A tryptophan sat on a strand at this binding site, offering a broad aromatic face close to a set of charged residues. It belonged to the target, the catalytic subunit of molybdopterin synthase from a percomorph fish, and the binder was a 125-residue nanobody. Every structure and outcome here was computed, and none was measured.

Target sequence: MVEPHRDVLKLRRDWLSVQEVVDAVSSASCGATSVFIGTTREDVLDGRKVIGLEYEAYEPMAQSEFRKLCDVIRERWPSVTHVCVHHRLGWVKVGEASVVMAISSPHRHDGQQAMQQAVEQLKARLPVWKKEVYDSQEASWKENSECPWASNHKQ

Starting nanobody: AVQLQASGGGFVQPGGSLRLSCAASGFTSPITIMGWFRQAPGKEREFVSAIISSDGSTYYADSVKGRFTISRDNSKNTVYLQMNSLRAEDTATYYCAALVLGPDPDDDELNTAYWGQGTQVTVSS

This is the structural model for those sequences.
């Protein structure tokens, strides 16, 4: 009997555990686990230092797009066994992980290649809304002078 | 300058229809998802609908399923929200939003969000 795939997306407001994600894809039939950890890096935008990112999402859309991603990945790499993604919601400081992804496979090559495509597809299709938080303010939105987020602050 | 310009709001009686549009201009990076959110006075902003650029897949909040239809004109970088069978609870400011890939292809952070001006929809007898 072929092992059923365990494909898990969790949107979490608490700290992500790399070990939890790796454990979610473990299997006796898999000799390799590929891992991607996206961390919030220090950056300067418009002369201001980015100190974190704030994330929000629409869960039903994220879950649907994740299932499609797993289907597409397995069309190219049928040996991909389990896929797990945990993505942080809420405020994420510089240096903290915003996303942890693991893919298990019998051998490393397919899992490593699938990971590269999976990351690109998450960037393009996962509906997670981010905004930068700067050292001089509580929140900001990129590049729209009439952004509704700005109007909700006492300014 | 990047802009998302929403229009088409107005006053309508229950059971009526409106069509919102949102034109995107000034974007130099690919827009991956466009969509609509709404916010009634005293309430939190809520998701209404979205469309994915790459394959045209559409999503709707349960409260609007079957009544609203999102569509996109790829040649104009414009999305539309056809709102039918409008109800009093649909009264809100409607905001267009776009998720955009970052300018650096090696940036592994997820999409950046841009928000347009709201357009008011009022459904009342």
């Amino acid at each position: 009997m072929v092992e059923p795939h365990r494909d898990v997306l969790k949107l979490r407001r608490d700290w992500l555990s790399v070990q939890e994600v790796v454990d979610a894809v473990s299997s006796a039939s898999c000799g390799a686990t590929s891992v991607f950890i996206g961390t919030t890096r220090e950056d300067v935008l418009d002369g201001r230092k980015v100190i974190g990112l704030e994330y929000e999402a629409y869960e039903p859309m994220a879950q649907s797009e994740f299932r499609k991603l797993c289907d597409v990945i397995r069309e190219r790499w049928p040996s991909v066994t389990h896929v797990c993604v945990h993505h942080r919601l809420g405020w994420v400081k510089v240096g903290e992980a915003s996303v942890v992804m693991a893919i298990s496979s019998p051998h490393r090559h397919d899992g490593q290649q699938a990971m590269q495509q999976a990351v690109e597809q998450l960037k393009a299709r996962l509906p997670v809304w981010k905004k930068e938080v700067y050292d001089s303010q509580e929140a900001s939105w990129k590049e729209n002078s009439e952004c509704p987020w700005a109007s909700n602050h006492k300014q | 300058a990047v802009q998302l310009q929403a229009s088409g709001g107005g006053f309508v009686q229950p059971g009526g229809s409106l069509r919102l549009s949102c034109a995107a201009s000034g974007f130099t990076s690919p827009i991956t998802i466009m969509g609509w959110f709404r916010q009634a006075p005293g309430k939190e902003r809520e998701f209404v609908s979205a469309i994915i650029s790459s394959d045209g897949s559409t999503y709707y909040a349960d409260s609007v399923k079957g009544r609203f239809t999102i569509s996109r004109d790829n040649s104009k970088n414009t999305v539309y929200l056809q709102m039918n069978s409008l109800r009093a609870e649909d009264t809100a400011t409607y905001y267009c939003a776009a998720l955009v890939l970052g300018p650096d292809p090696d940036d592994d952070e997820l999409n950046t969000a841009y928000w347009g001006q709201g357009t008011q929809v009022t459904v009342s007898s």

Residues are numbered sequentially along each chain, without an antibody numbering scheme. In the starting model, binder F37, A97, L99 and A113 gathered around that tryptophan, target W129. The binder's CDR2 loop faced the helical target residues M61, E65, K68 and R125, while an acidic stretch of CDR3 reached target R41, K123 and K130. Each round altered the current lead, meaning the best design so far, and was compared with it.

## Round 1: Y114H

The predicted affinity for Y114H was essentially unaltered. Binder Y114, in CDR3, had only grazed target E143, and the smaller histidine made no lasting contact. There was apparently little to lose, and the starting design remained the current lead.

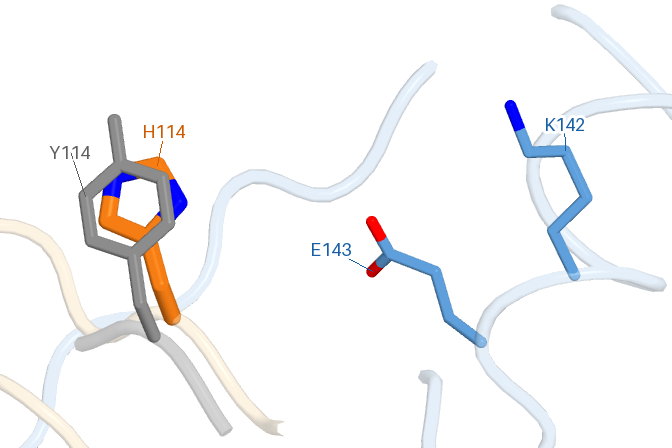
Y114H near target K142 and E143, with the old side chain in gray, the new one in orange and target residues in blue. Throughout, dashed lines are the polar contacts of just the one model drawn; the discussion ignores those that don't recur across predictions.

## Round 2: D107G

Following D107G, modelled binding was about the same. The CDR3 aspartate had formed a salt bridge with target R41 and a backbone hydrogen bond to target K123. In a shifted pose, glycine made a backbone hydrogen bond to R41 instead, and binder L99 left target P127. The salt bridge therefore seemed replaceable, although the current lead kept D107.

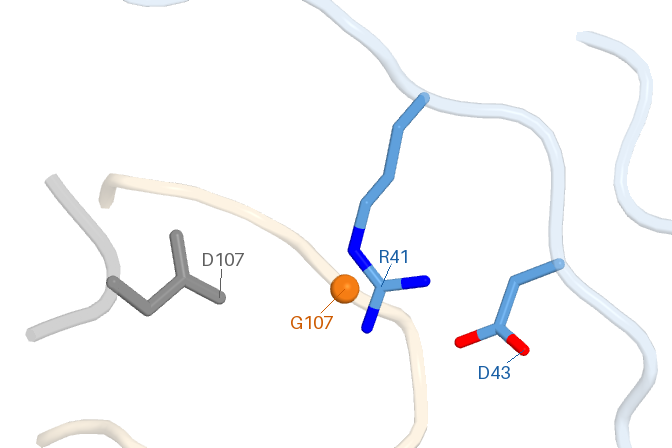
D107G beside target R41 and D43, with the old binder laid onto the new pose.

## Round 3: G102P

The G102P variant was predicted to bind more strongly than the current lead. Neither residue at this CDR3 position held a contact with the target, but elsewhere binder Y95 gained packing against target W149, and binder W115 against target W129. Glycine allows many backbone conformations and proline few, so the substitution may have steadied the loop in a useful shape. It was carried forward.

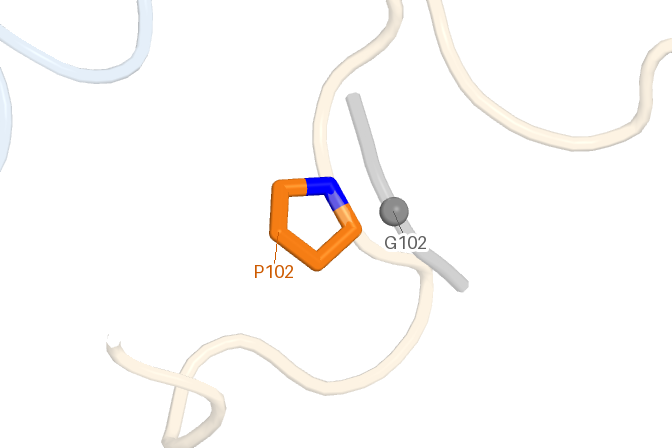
G102P, with no target residue close enough to be drawn.

## Round 4: T32L, A50F and D107Y

Swapped into the current lead together, T32L, A50F and D107Y severely impaired predicted binding. In CDR1, L32 still lay against target A124 but lacked threonine's hydrogen bond to its backbone. In CDR2, F50 reached target W129 as well as M61. Binder Y107 exchanged the aspartate's polar links for packing against target F36, H87, V99, V119, L122 and K123, plus a hydrogen bond to H87.

The pose shifted, and binder E109 lost its salt bridge to target K130, while binder D108 gained one to target R41. Three larger side chains may have disturbed the fit despite the added contacts, but none could be blamed individually. All were discarded.

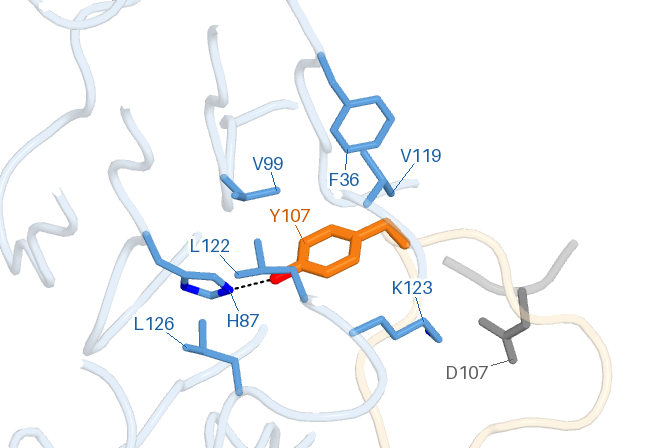
D107Y among target F36, H87, V99, V119, L122, K123 and L126, with the old binder laid onto the new pose.

## Round 5: S54T

With S54T, the binder was expected to hold the target about as tightly as before. The CDR2 serine's hydrogen bond to target R125 disappeared, and threonine found no steady partner, while binder L99 gained contact with target V128. That hydrogen bond seemed dispensable. The substitution was not kept.

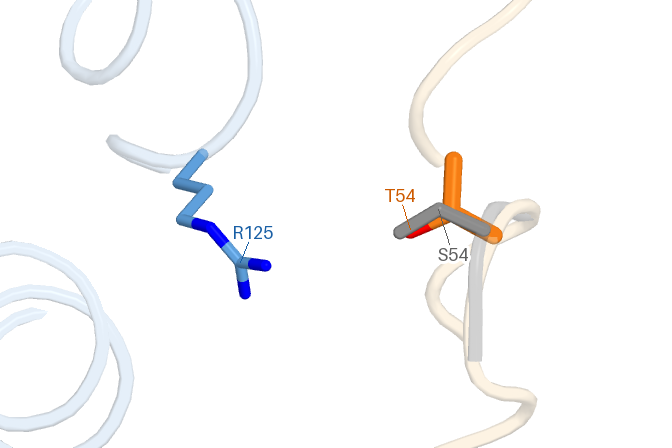
S54T beside target R125.

## Round 6: A113T

With A113T, the modelled interaction was reinforced. Like alanine, threonine at this CDR3 position rested against target W129 and K130, but it also hydrogen-bonded to the K130 backbone. A small hydroxyl-bearing side chain can satisfy a strand's exposed backbone without crowding it, which plausibly explained the gain. Elsewhere, binder Y95 lost target W149, and binder D55 came near the like-charged target E65. T113 joined P102 in the current lead.

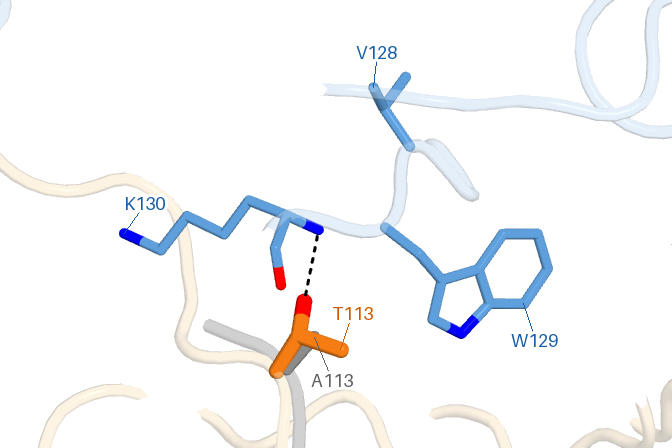
A113T beside target V128, W129 and K130.

## Round 7: L101I

For L101I, predicted affinity stayed in the same class. The CDR3 leucine had leaned on target K123, whereas isoleucine made no persistent contact. Binder N111 moved its hydrogen bond from the backbone of target K123 to that of V128, and binder L110 picked up target V99. These adjustments may have offset the loss. Leucine stayed.

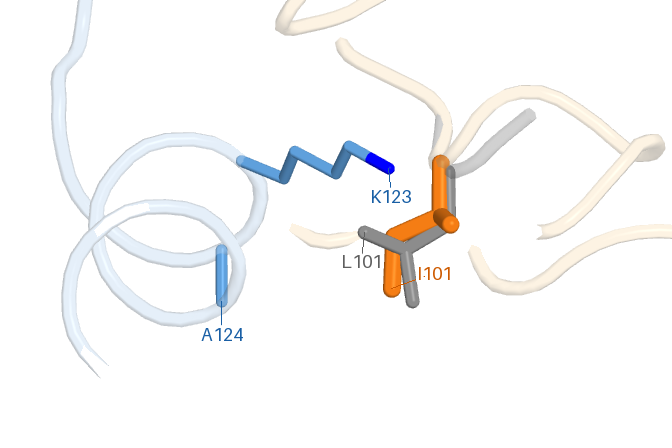
L101I near target K123 and A124.

## Round 8: I52L

Following I52L, computed binding was effectively unchanged. Isoleucine in CDR2 had touched target M61 and E65, while leucine touched E65 and R125. This looked like an even trade between hydrophobic side chains of equal size, and the current lead kept I52.

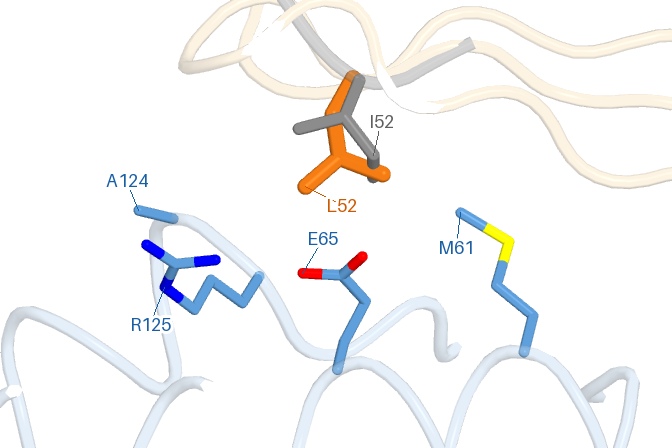
I52L among target M61, E65, A124 and R125.

## Round 9: T113R

The T113R variant's predicted binding was far weaker than that of the current lead. Arginine still lay along target W129 and K130 and extended to K131, but the hydrogen bond to the K130 backbone was gone. Binder W115 also lost target W129, and binder D108 approached the like-charged target E120. A long, positive side chain beside two lysines probably suited this spot poorly in both size and charge. Threonine was retained.

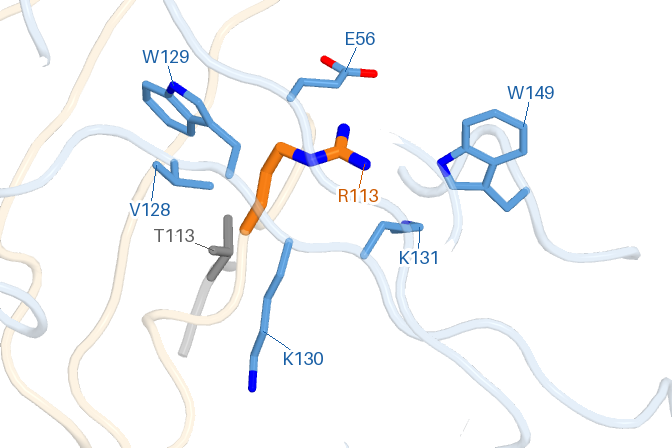
T113R with target E56, V128, W129, K130, K131 and W149.

## Round 10: P30G

Placed in the current lead, P30G made no appreciable difference to modelled binding. Neither residue at this CDR1 position engaged the target. In contrast to position 102, the choice between proline and glycine seemed unimportant here, and P30 stayed.

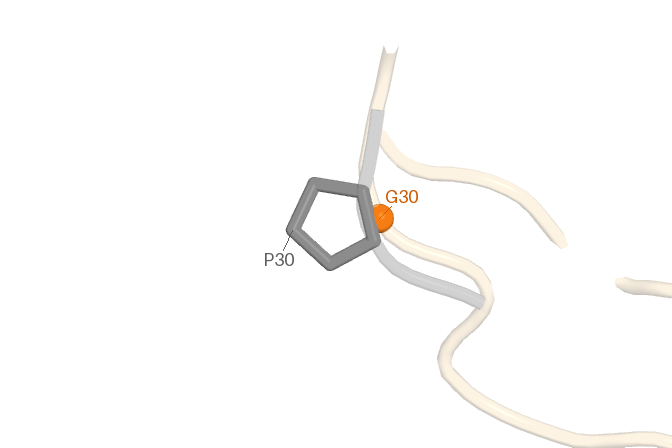
P30G, with no target residue near enough to be shown.

## Round 11: Y59H

After Y59H, the binder was predicted to bind about as tightly as the current lead. The CDR2 tyrosine had contacted target M61, S64 and E65, hydrogen-bonding to the latter two. Histidine lost S64 but preserved the rest, and binder T32 and N111 gained contacts with target K123. A smaller polar ring apparently sufficed, but it was not adopted.

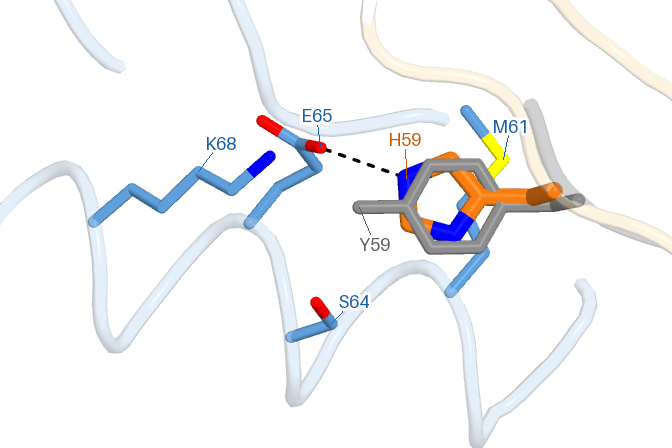
Y59H beside target M61, S64, E65 and K68.

## Round 12: G35M, I52V and S54I

Through G35M, I52V and S54I together, the predicted interaction was strengthened. Glycine at the end of CDR1 had made no steady contact, whereas methionine reached target W129. Binder V52 kept target E65 but lost M61, and I54 only brushed target Q121 and R125, much as serine had by then brushed R125. The pose shifted, with binder N111 gaining packing on target K123, binder F47 leaving target M61 and binder W115 leaving target E56.

Flexible, nonpolar methionine against an aromatic ring offered a plausible explanation, but none of these substitutions was tested alone. All three were carried forward.

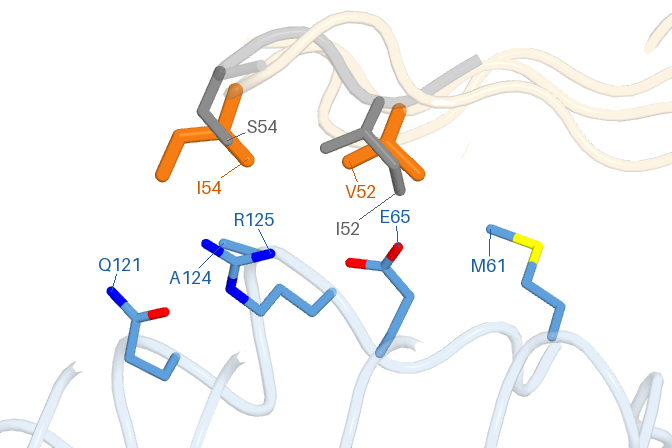
I52V and S54I with target M61, E65, Q121, A124 and R125.

## Round 13: L110W, T112I and T113D

The computed affinity for L110W, T112I and T113D combined was roughly unaltered. Within CDR3, W110 added target L122 to leucine's contact with H87, and I112 lost threonine's faint touch on target K130 and E143. Binder D113 lay against target W129 and K130 without the backbone hydrogen bond, and the pose shifted.

That bond was thus not indispensable. Extra tryptophan packing, or a negative charge near target K130, may have compensated, but the effects could not be separated. The current lead stood.

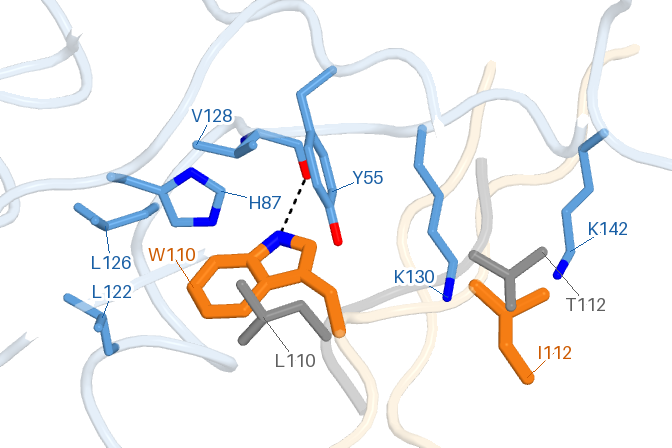
L110W and T112I near target H87, L122, K130 and K142, with the old binder laid onto the new pose.

## Round 14: E109D

Following E109D, predicted binding remained much the same. The CDR3 glutamate had formed salt bridges with target R41 and K130, and the shorter aspartate kept only the one to R41. Both sat near the like-charged target D43. The bridge to K130 appeared to add little by itself, and E109 was left in place.

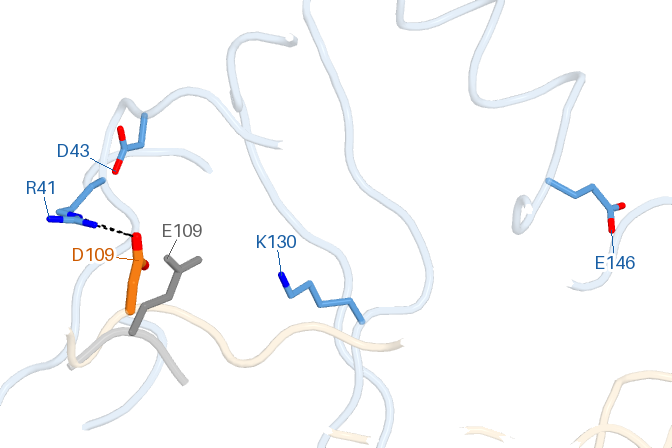
E109D with target R41, D43, K130 and E146.

## Round 15: D55W, P102R and D104I

The variant carrying D55W, P102R and D104I was modelled as binding far more weakly than the current lead. In CDR2, D55 had formed salt bridges with target K68 and R125 despite the nearby E65, while tryptophan merely rested against R125. In CDR3, R102 skimmed target L45 where proline had skimmed K123, and I104 just reached target R41 where aspartate had lacked a steady contact.

The pose shifted, binder D107 lost its links to target R41 and K123, and binder D108 left target F36. Lost charge pairing and a loosened loop were both plausible causes. None of the three was kept.

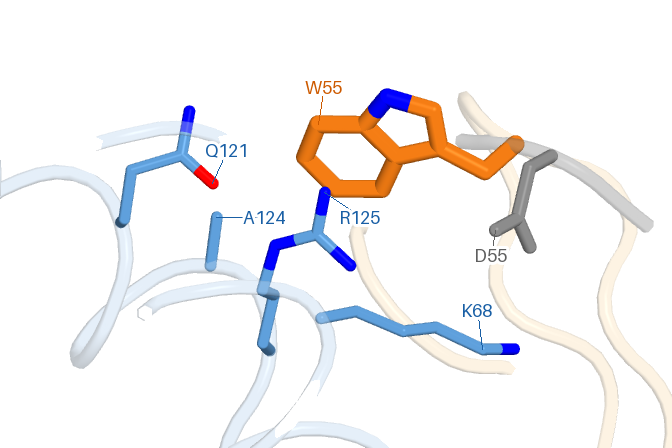
D55W near target K68, Q121, A124 and R125, with the old binder's side chain also shown.

## The resulting design

The best design overall came from round 12 and differed from the start by G35M, I52V, S54I, G102P and A113T. It was predicted to bind far better than the starting nanobody, and its interface was modelled with confidence.

Final sequence: AVQLQASGGGFVQPGGSLRLSCAASGFTSPITIMMWFRQAPGKEREFVSAIVSIDGSTYYADSVKGRFTISRDNSKNTVYLQMNSLRAEDTATYYCAALVLPPDPDDDELNTTYWGQGTQVTVSS

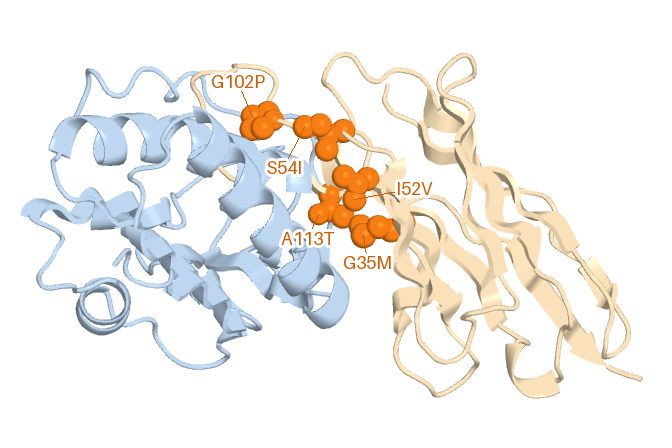
The whole final complex, with the target in pale blue, the binder in pale orange and side chains that differ from the start as orange spheres.

The predictions favored a binder that surrounded target W129 with mostly nonpolar side chains, here M35, F37, L99 and W115. Beside them, binder position 113 did best with a short residue able to hydrogen-bond to the backbone of target K130. On the helical side, binder I33 and A50 covered target M61, a polar ring at 59 bonded to target E65, a modest aliphatic residue suited 52, and an acid at 55 paired with target K68 and R125. In CDR3, proline was preferred at 102, while the acids at 107 and 109 met target R41 but each tolerated a smaller replacement.

Binder positions 30, 54, 101 and 114 accepted the substitutions tried. The predictions argued against arginine at 113, against enlarging 32, 50 and 107 together, and against replacing the acids at 55 and 104 along with the proline at 102.